# Editing a minibinder against a Lentisphaerota DUF4406 protein

The target is a DUF4406 domain-containing protein from Lentisphaerota, possibly a single domain of it.

Target sequence: MKKPLFSKKDIVYIAGPVRGIPKKNAPKFLAVEKFLVETYGCKVLNPVRITDPHVARCHKGRKGKALQREYARHDIDLVFKSTAIFMMSGWDPSVGATAEYYLSRWLMLKIVHEYQLVP

Starting binder: MTREELLEKRRSVSGEAEEAWFEFYEAIAEAYESDSDYPDPGSDEEIDRRQEERFERMAERLDRLVE

This is the structural model for those sequences.
């Protein structure tokens, strides 16, 4: 008997590669969110949907490292509010996803990798 | 202490955790930018060991926030 990877009580943060991918990989982040919600009934904290518009609205004019820190600050808040993290394929080379993975280890979140979904 | 109590305690330091986490993020970014050794197949264990060392430093700082 297999347990589902997530339950409807889970709050799942999505982490994955952004840099160097068209549209910052947003279509995949949104597709993963839809899949997780439809399959497991969990809540999803998706940085593409939440952080990206928030930072654009609230931190106009920031550049470089200052802007990077504002994205990171808001993403950290989402990870801290989560019960689980979903690691998209290709996360290893991503600085942001890697940092989020290790924070999730310290927070003792449930960690689920994309390859754990059915092949 | 229960897992839930520990998690709640760790969640309470979100605002204070930013600096420790960002320093960890910067250390990874510098390693990735300076490194021609990723994806060197002969160094995978060393890459992992260095990453765990960076994580341990961040975790020590975060642990102090919850003490």
């Amino acid at each position: 008997m297999k347990k589902p990877l997530f339950s409807k009580k889970d709050i799942v943060y999505i982490a994955g590669p952004v840099r160097g991918i068209p549209k910052k990989n947003a279509p995949k982040f949104l597709a993963v969110e839809k899949f997780l919600v439809e399959t497991y009934g969990c809540k999803v904290l998706n940085p593409v949907r939440i952080t990206d518009p928030h930072v654009a609205r609230c931190h106009k004019g920031r550049k470089g490292k200052a802007l990077q820190r504002e994205y990171a600050r808001h993403d950290i808040d989402l990870v801290f509010k989560s019960t689980a993290i979903f690691m998209m394929s290709g996360w290893d080379p991503s600085v942001g996803a890697t940092a989020e993975y290790y924070l999730s280890r310290w927070l003792m979140l449930k960690i689920v990798h994309e390859y754990q979904l059915v092949p | 202490m229960t897992r839930e109590e520990l998690l709640e305690k760790r969640r309470s330091v979100s605002g204070e955790a930013e600096e420790a986490w960002f320093e960890f993020y910067e250390a990874i970014a510098e390693a990735y930018e300076s490194d021609s050794d990723y994806p060197d197949p002969g160094s995978d264990e060393e890459i992992d060991r260095r990453q765990e060392e960076r994580f341990e430093r961040m975790a020590e700082r975060l642990d102090r926030l919850v003490e």

All structures and binding effects here are computed predictions, not experimental findings.

## L6K and Y32K

Both edits lie in the binder's first helix. L6 packs on target M108, while Y32 rests on target P93 and V95 and hydrogen-bonds to T98 and the D92 backbone. With the edits introduced, predicted binding improves, and this variant becomes the incumbent, the best design so far.

K32 keeps the backbone bond and lies against P93, V95 and T98, so lysine's long chain and polar tip apparently can replace the ring. K6 only grazes M108. The contacts do not explain the gain.

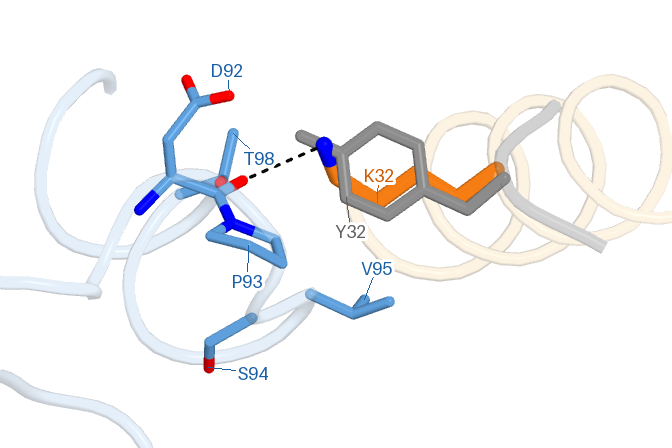
Y32K near target D92, P93, V95 and T98, with the old side chain gray, the new one orange and target residues blue. Dashes in these pictures mark polar contacts in a single prediction; the text counts only contacts that most of the models share.

## R11L

Binder R11, in helix 1, hydrogen-bonds to the backbone of target F80 and S82. Versus the incumbent, the variant is predicted to be a much weaker binder.

Leucine cannot make those bonds and hardly reaches F80, and the pose shifts. In this setting, it seems to give up a polar anchor without gaining enough packing.

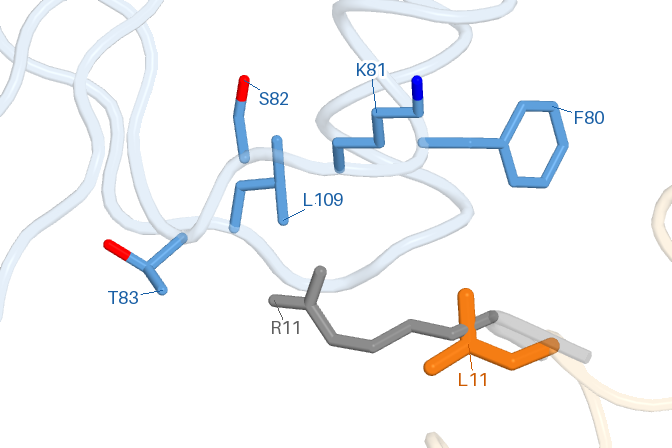
R11L near target F80, S82 and L109.

## R10W, E18Q, E26Q and M58F

Binder R10 packs on target W106 and bonds to its backbone. E18 touches target R73, E26 pairs with K65, and M58, in helix 2, skims Y102 and L103. After these edits, the complex is expected to form far less readily.

F58 gains packing, but W10 turns to F80 and both glutamines almost lose their partners. Losing the W106 bond and the salt bridge may outweigh the added aromatic contact.

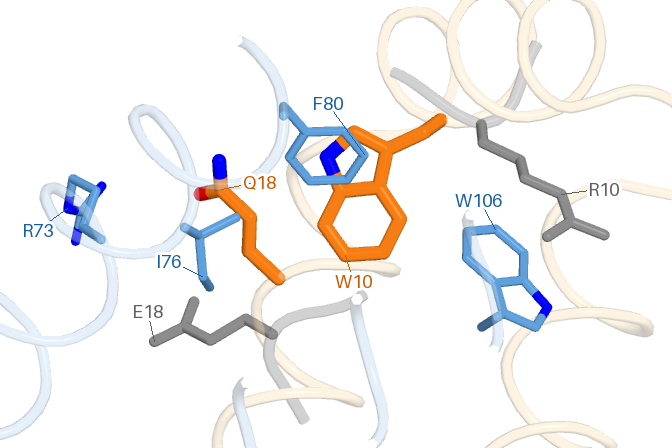
R10W and E18Q near target R73, F80 and W106, with the old binder laid onto the new pose.

## A29M, E52Q, F55D and L62W

Binder A29 touches target V95. In helix 2, E52 pairs with target R105, F55 packs on Y102, R105 and W106, and L62 meets W106. Against the incumbent, modelled binding is far worse.

No reliable pose emerges. Placing a carboxylate against an aromatic patch is a plausible cause, although the edits cannot be separated.

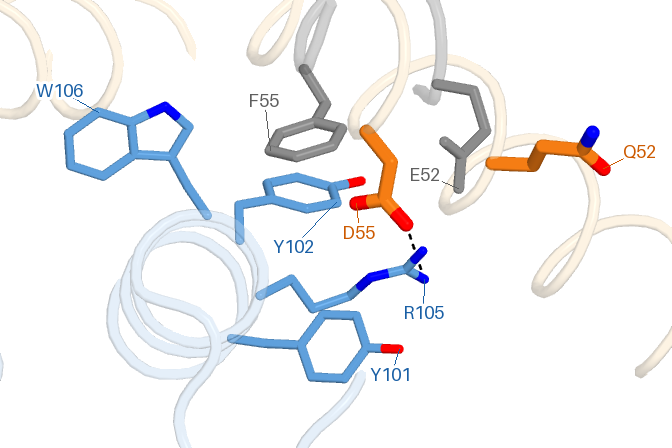
F55D and E52Q near target Y102, R105 and W106.

## F22L

Binder F22, in helix 1, lies against target R69. With leucine introduced, predicted binding stays about the same, and the incumbent is retained.

L22 also packs on R69, suggesting that this contact needs no aromatic ring.

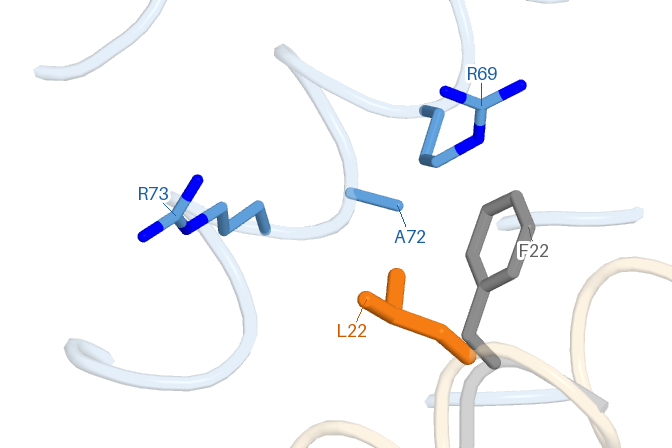
F22L near target R69, A72 and R73.

## R10M and L62V

Binder R10 and L62 contact target W106 from different helices, with R10 also bonding to its backbone. The variant is predicted to be a far weaker binder than the incumbent.

Its placement on the target is uncertain. Methionine lacks arginine's hydrogen-bond donors and valine is shorter than leucine, so both may loosen the hold on W106.

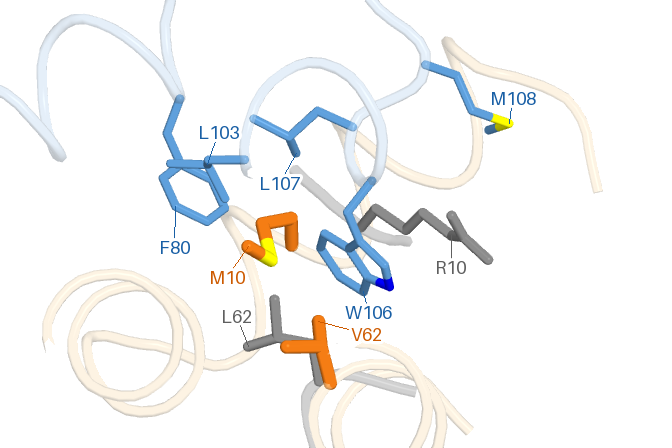
R10M and L62V near target W106, L107 and M108, with the variant laid onto the earlier design's pose.

## R10L, W21Y, F22L and Y25M

Binder R10 holds target W106, and F22 touches R69. W21 covers target A72, I76, A99 and L103 and bonds to the A99 backbone, while Y25 covers V95, G96 and A99. The edited binder is expected to form its complex much less readily.

Y21 and L22 preserve their packing, although Y21 lacks the backbone bond. L10 loses its bond to W106, and M25 retains only A99. Since F22L alone makes little difference, the cost probably lies among the other edits.

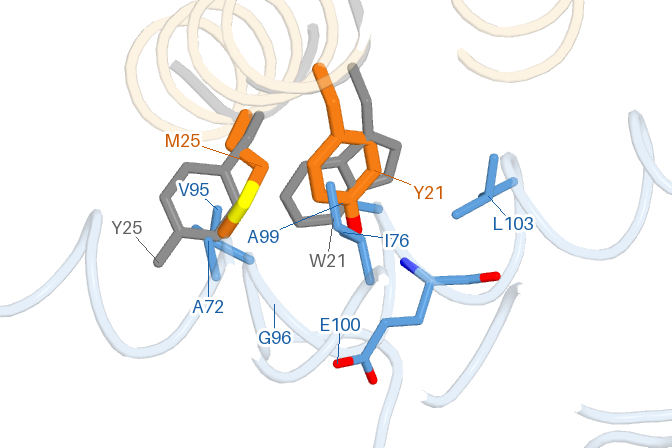
W21Y and Y25M near target I76, V95, A99 and L103.

## A17I

Binder A17, in helix 1, sits against target F80. Compared with the incumbent, the variant's computed binding is worse.

Although larger, I17 scarcely contacts F80, and binder R10 lets go of target W106. The branched side chain may disturb the seating of the helix where alanine fits closely.

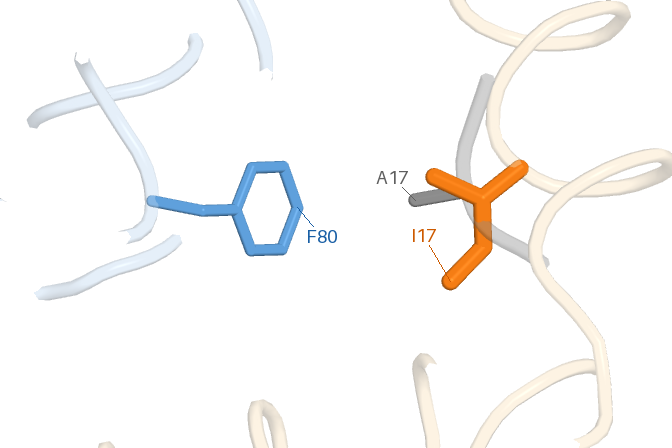
A17I beside target F80.

## W21Y

Binder W21 packs on target A72, I76, A99 and L103 and donates a hydrogen bond to the A99 backbone. With tyrosine introduced alone, predicted binding improves, and the variant becomes the incumbent.

Y21 keeps I76, A99 and L103 but gives up A72 and the bond. The smaller ring may fit this hydrophobic site more comfortably, though no new contact explains the gain. The earlier loss involving W21Y therefore probably arises from its companion edits.

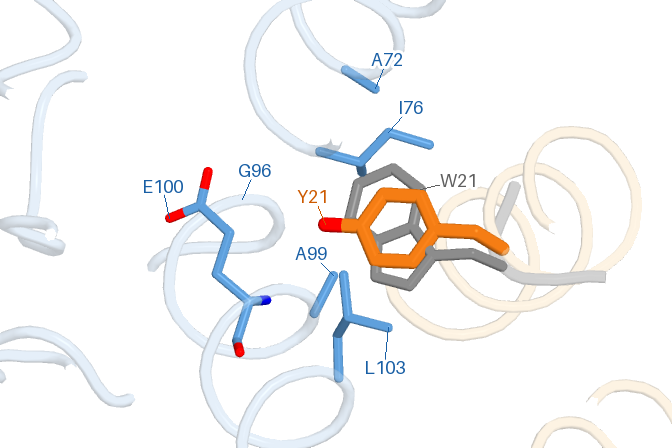
W21Y near target A72, I76, A99 and L103.

## K6E and R10H

Binder K6 brushes target M108, while R10 packs on W106 and M108 and bonds to the W106 backbone. Versus the incumbent, the variant is probably a far weaker binder.

The prediction settles on no dependable pose. Histidine may be too short to replace arginine, and glutamate may be unwelcome near the backbone carbonyls at the end of this target helix.

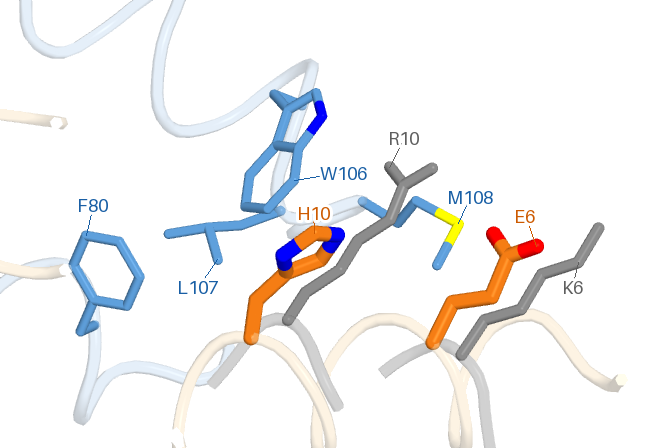
R10H and K6E near target W106, L107 and M108, with the variant laid onto the earlier design's pose.

## L7Q, R11L, F22L and D48N

Binder L7 packs on target M108, R11 bonds to the F80 and S82 backbone, and F22 touches R69. D48, in helix 2, has no consistent target partner. With these edits, the complex is expected to form more readily, and all four are carried forward.

Q7 still packs on M108 and adds hydrogen bonds to the backbone of L107 and M108. L11 now packs on F80 and L107, while L22 makes only glancing contact and N48 has no steady partner. Q7 may supply the polar anchoring that R11L alone lacks, although the intervening W21Y could also matter, and no single edit can be credited.

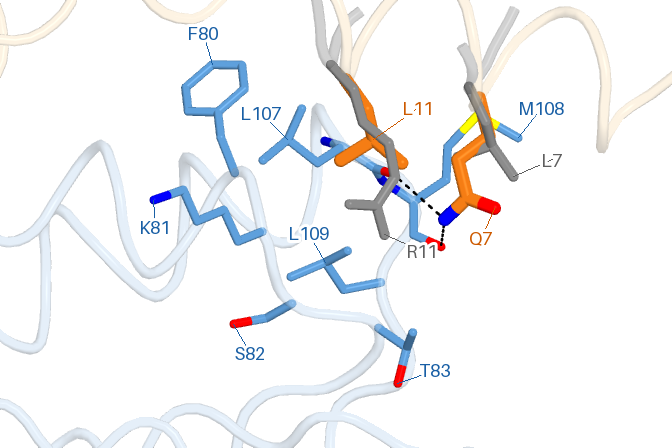
R11L and L7Q near target F80, L107 and M108.

## E18H and E26D

In helix 1, binder E18 and E26 now form salt bridges with target R73 and R69, respectively. The variant's modelled binding is about equivalent to that of the incumbent, which stays.

D26 preserves its bridge. H18 instead packs on target I76 and hydrogen-bonds to D77, which may offset the lost charge pair.

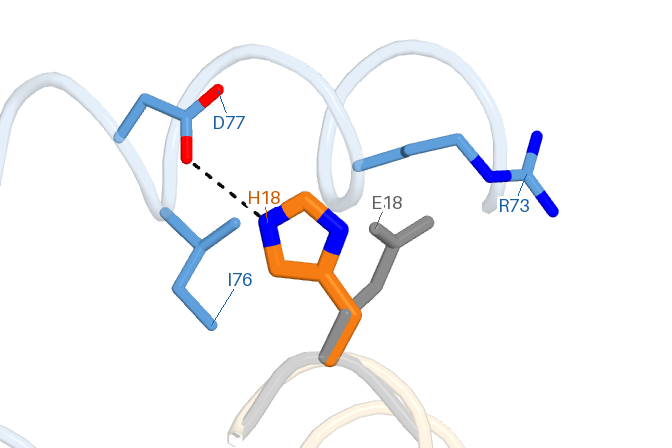
E18H near target R73, I76 and D77.

## R10K, F24L, K32R and E52A

Binder R10 holds target W106 and M108, F24 packs on A99 and Y102, K32 bonds to the D92 backbone, and E52 engages Y102 and R105. With these edits introduced, predicted binding weakens sharply.

The pose shifts. K10 keeps the W106 bond, but L24 has no lasting contact, R32 bonds to P93 instead, and A52 loses the polar links. Retaining a donor at position 10 apparently cannot make up for the combined changes.

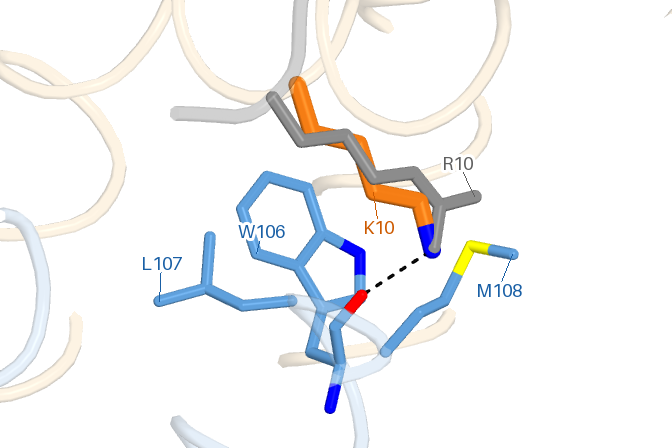
R10K near target W106, L107 and M108.

## S14L and Y25M

Binder S14 touches target F80, and Y25 spreads across Q68, A72, V95, G96 and A99. Versus the incumbent, the variant is predicted to be a much weaker binder.

M25 reaches only A72 and A99. L14 still meets F80, but binder A17 no longer does. Both crowding at F80 and the loss of tyrosine's broad face may contribute.

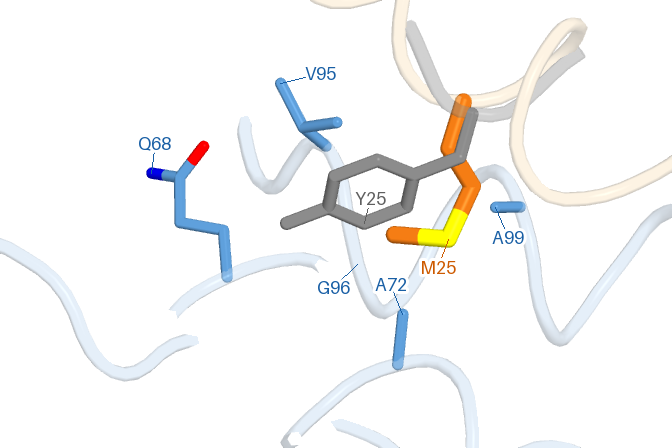
Y25M near target Q68, A72, V95, G96 and A99.

## R10V and Y25M

Binder R10 grips target W106 and M108, while Y25 spans the surface from Q68 to V95. After these edits, the complex is expected to form less readily.

V10 packs on F80 and W106 without a hydrogen bond, and binder Q7 loses its backbone bonds. M25 again covers only A72 and A99. The likely costs are weaker anchoring and reduced packing.

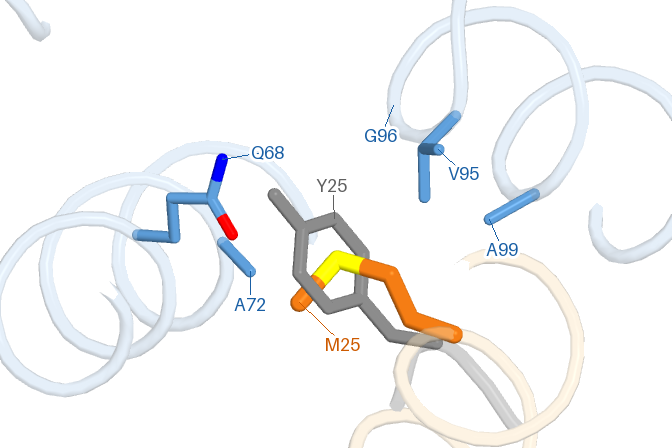
Y25M beside target A72, V95 and A99.

## Y25G, E52P, F55Q and D63E

Binder Y25 covers the patch around target V95. In helix 2, E52 and F55 engage target Y102 and R105, F55 also packs on W106, and D63 hydrogen-bonds to W106. Against the incumbent, computed binding is far worse.

No credible pose is found. The edits remove aromatic surface from both helices, and glycine and proline may also destabilize the helices themselves.

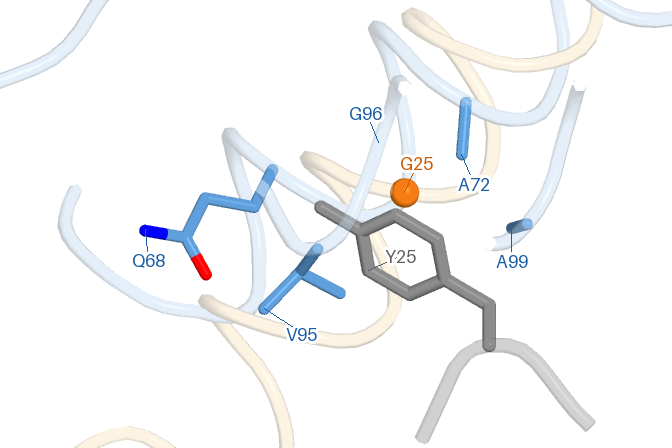
Y25G near target A72, V95 and A99, with the variant laid onto the earlier design's pose.

## The final design

The best design carries L6K, L7Q, R11L, W21Y, F22L, Y32K and D48N. Its predicted binding is far better than that of the start, and its interface is modelled with confidence.

Final binder: MTREEKQEKRLSVSGEAEEAYLEFYEAIAEAKESDSDYPDPGSDEEINRRQEERFERMAERLDRLVE

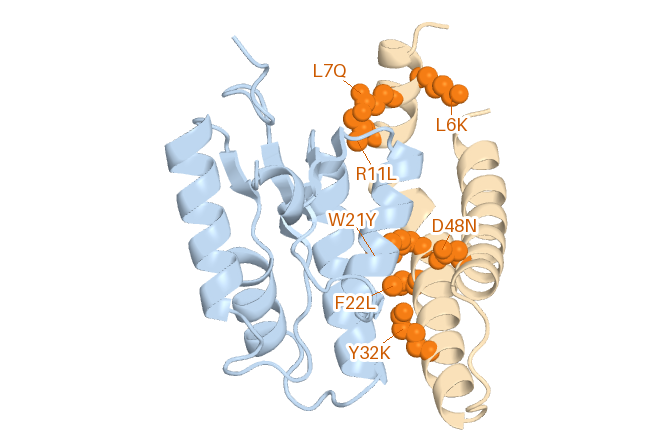
The final complex, with the target pale blue, the binder pale orange and side chains that differ from the start as orange spheres.

## What the target wants from a binder

The predictions favor hydrogen-bond donors at binder positions 7 and 10, facing the target backbone from W106 to M108. Every variant replacing R10 fares worse, although none changes it alone. Leucine at 11 succeeds alongside Q7 and Y21 but not in the earlier setting. Beside target F80, small residues are preferred at 17 and perhaps 14.

Aromatic side chains appear to carry the central interface: binder Y21 on target I76, A99 and L103, F24 on A99 and Y102, Y25 around V95, and F55 on Y102, R105 and W106. Tyrosine is favored over tryptophan at 21, while support for the others comes from combined edits. Binder L62 and D63 against target W106, and E52 against R105, are worth keeping on similarly indirect evidence.

Binder positions 18, 22 and 26 tolerate some change, and lysine is accommodated at 32. The predictions argue against stripping donors from the W106 to M108 segment, adding bulk at 17, removing the central rings, or placing glycine and proline in the contact helices.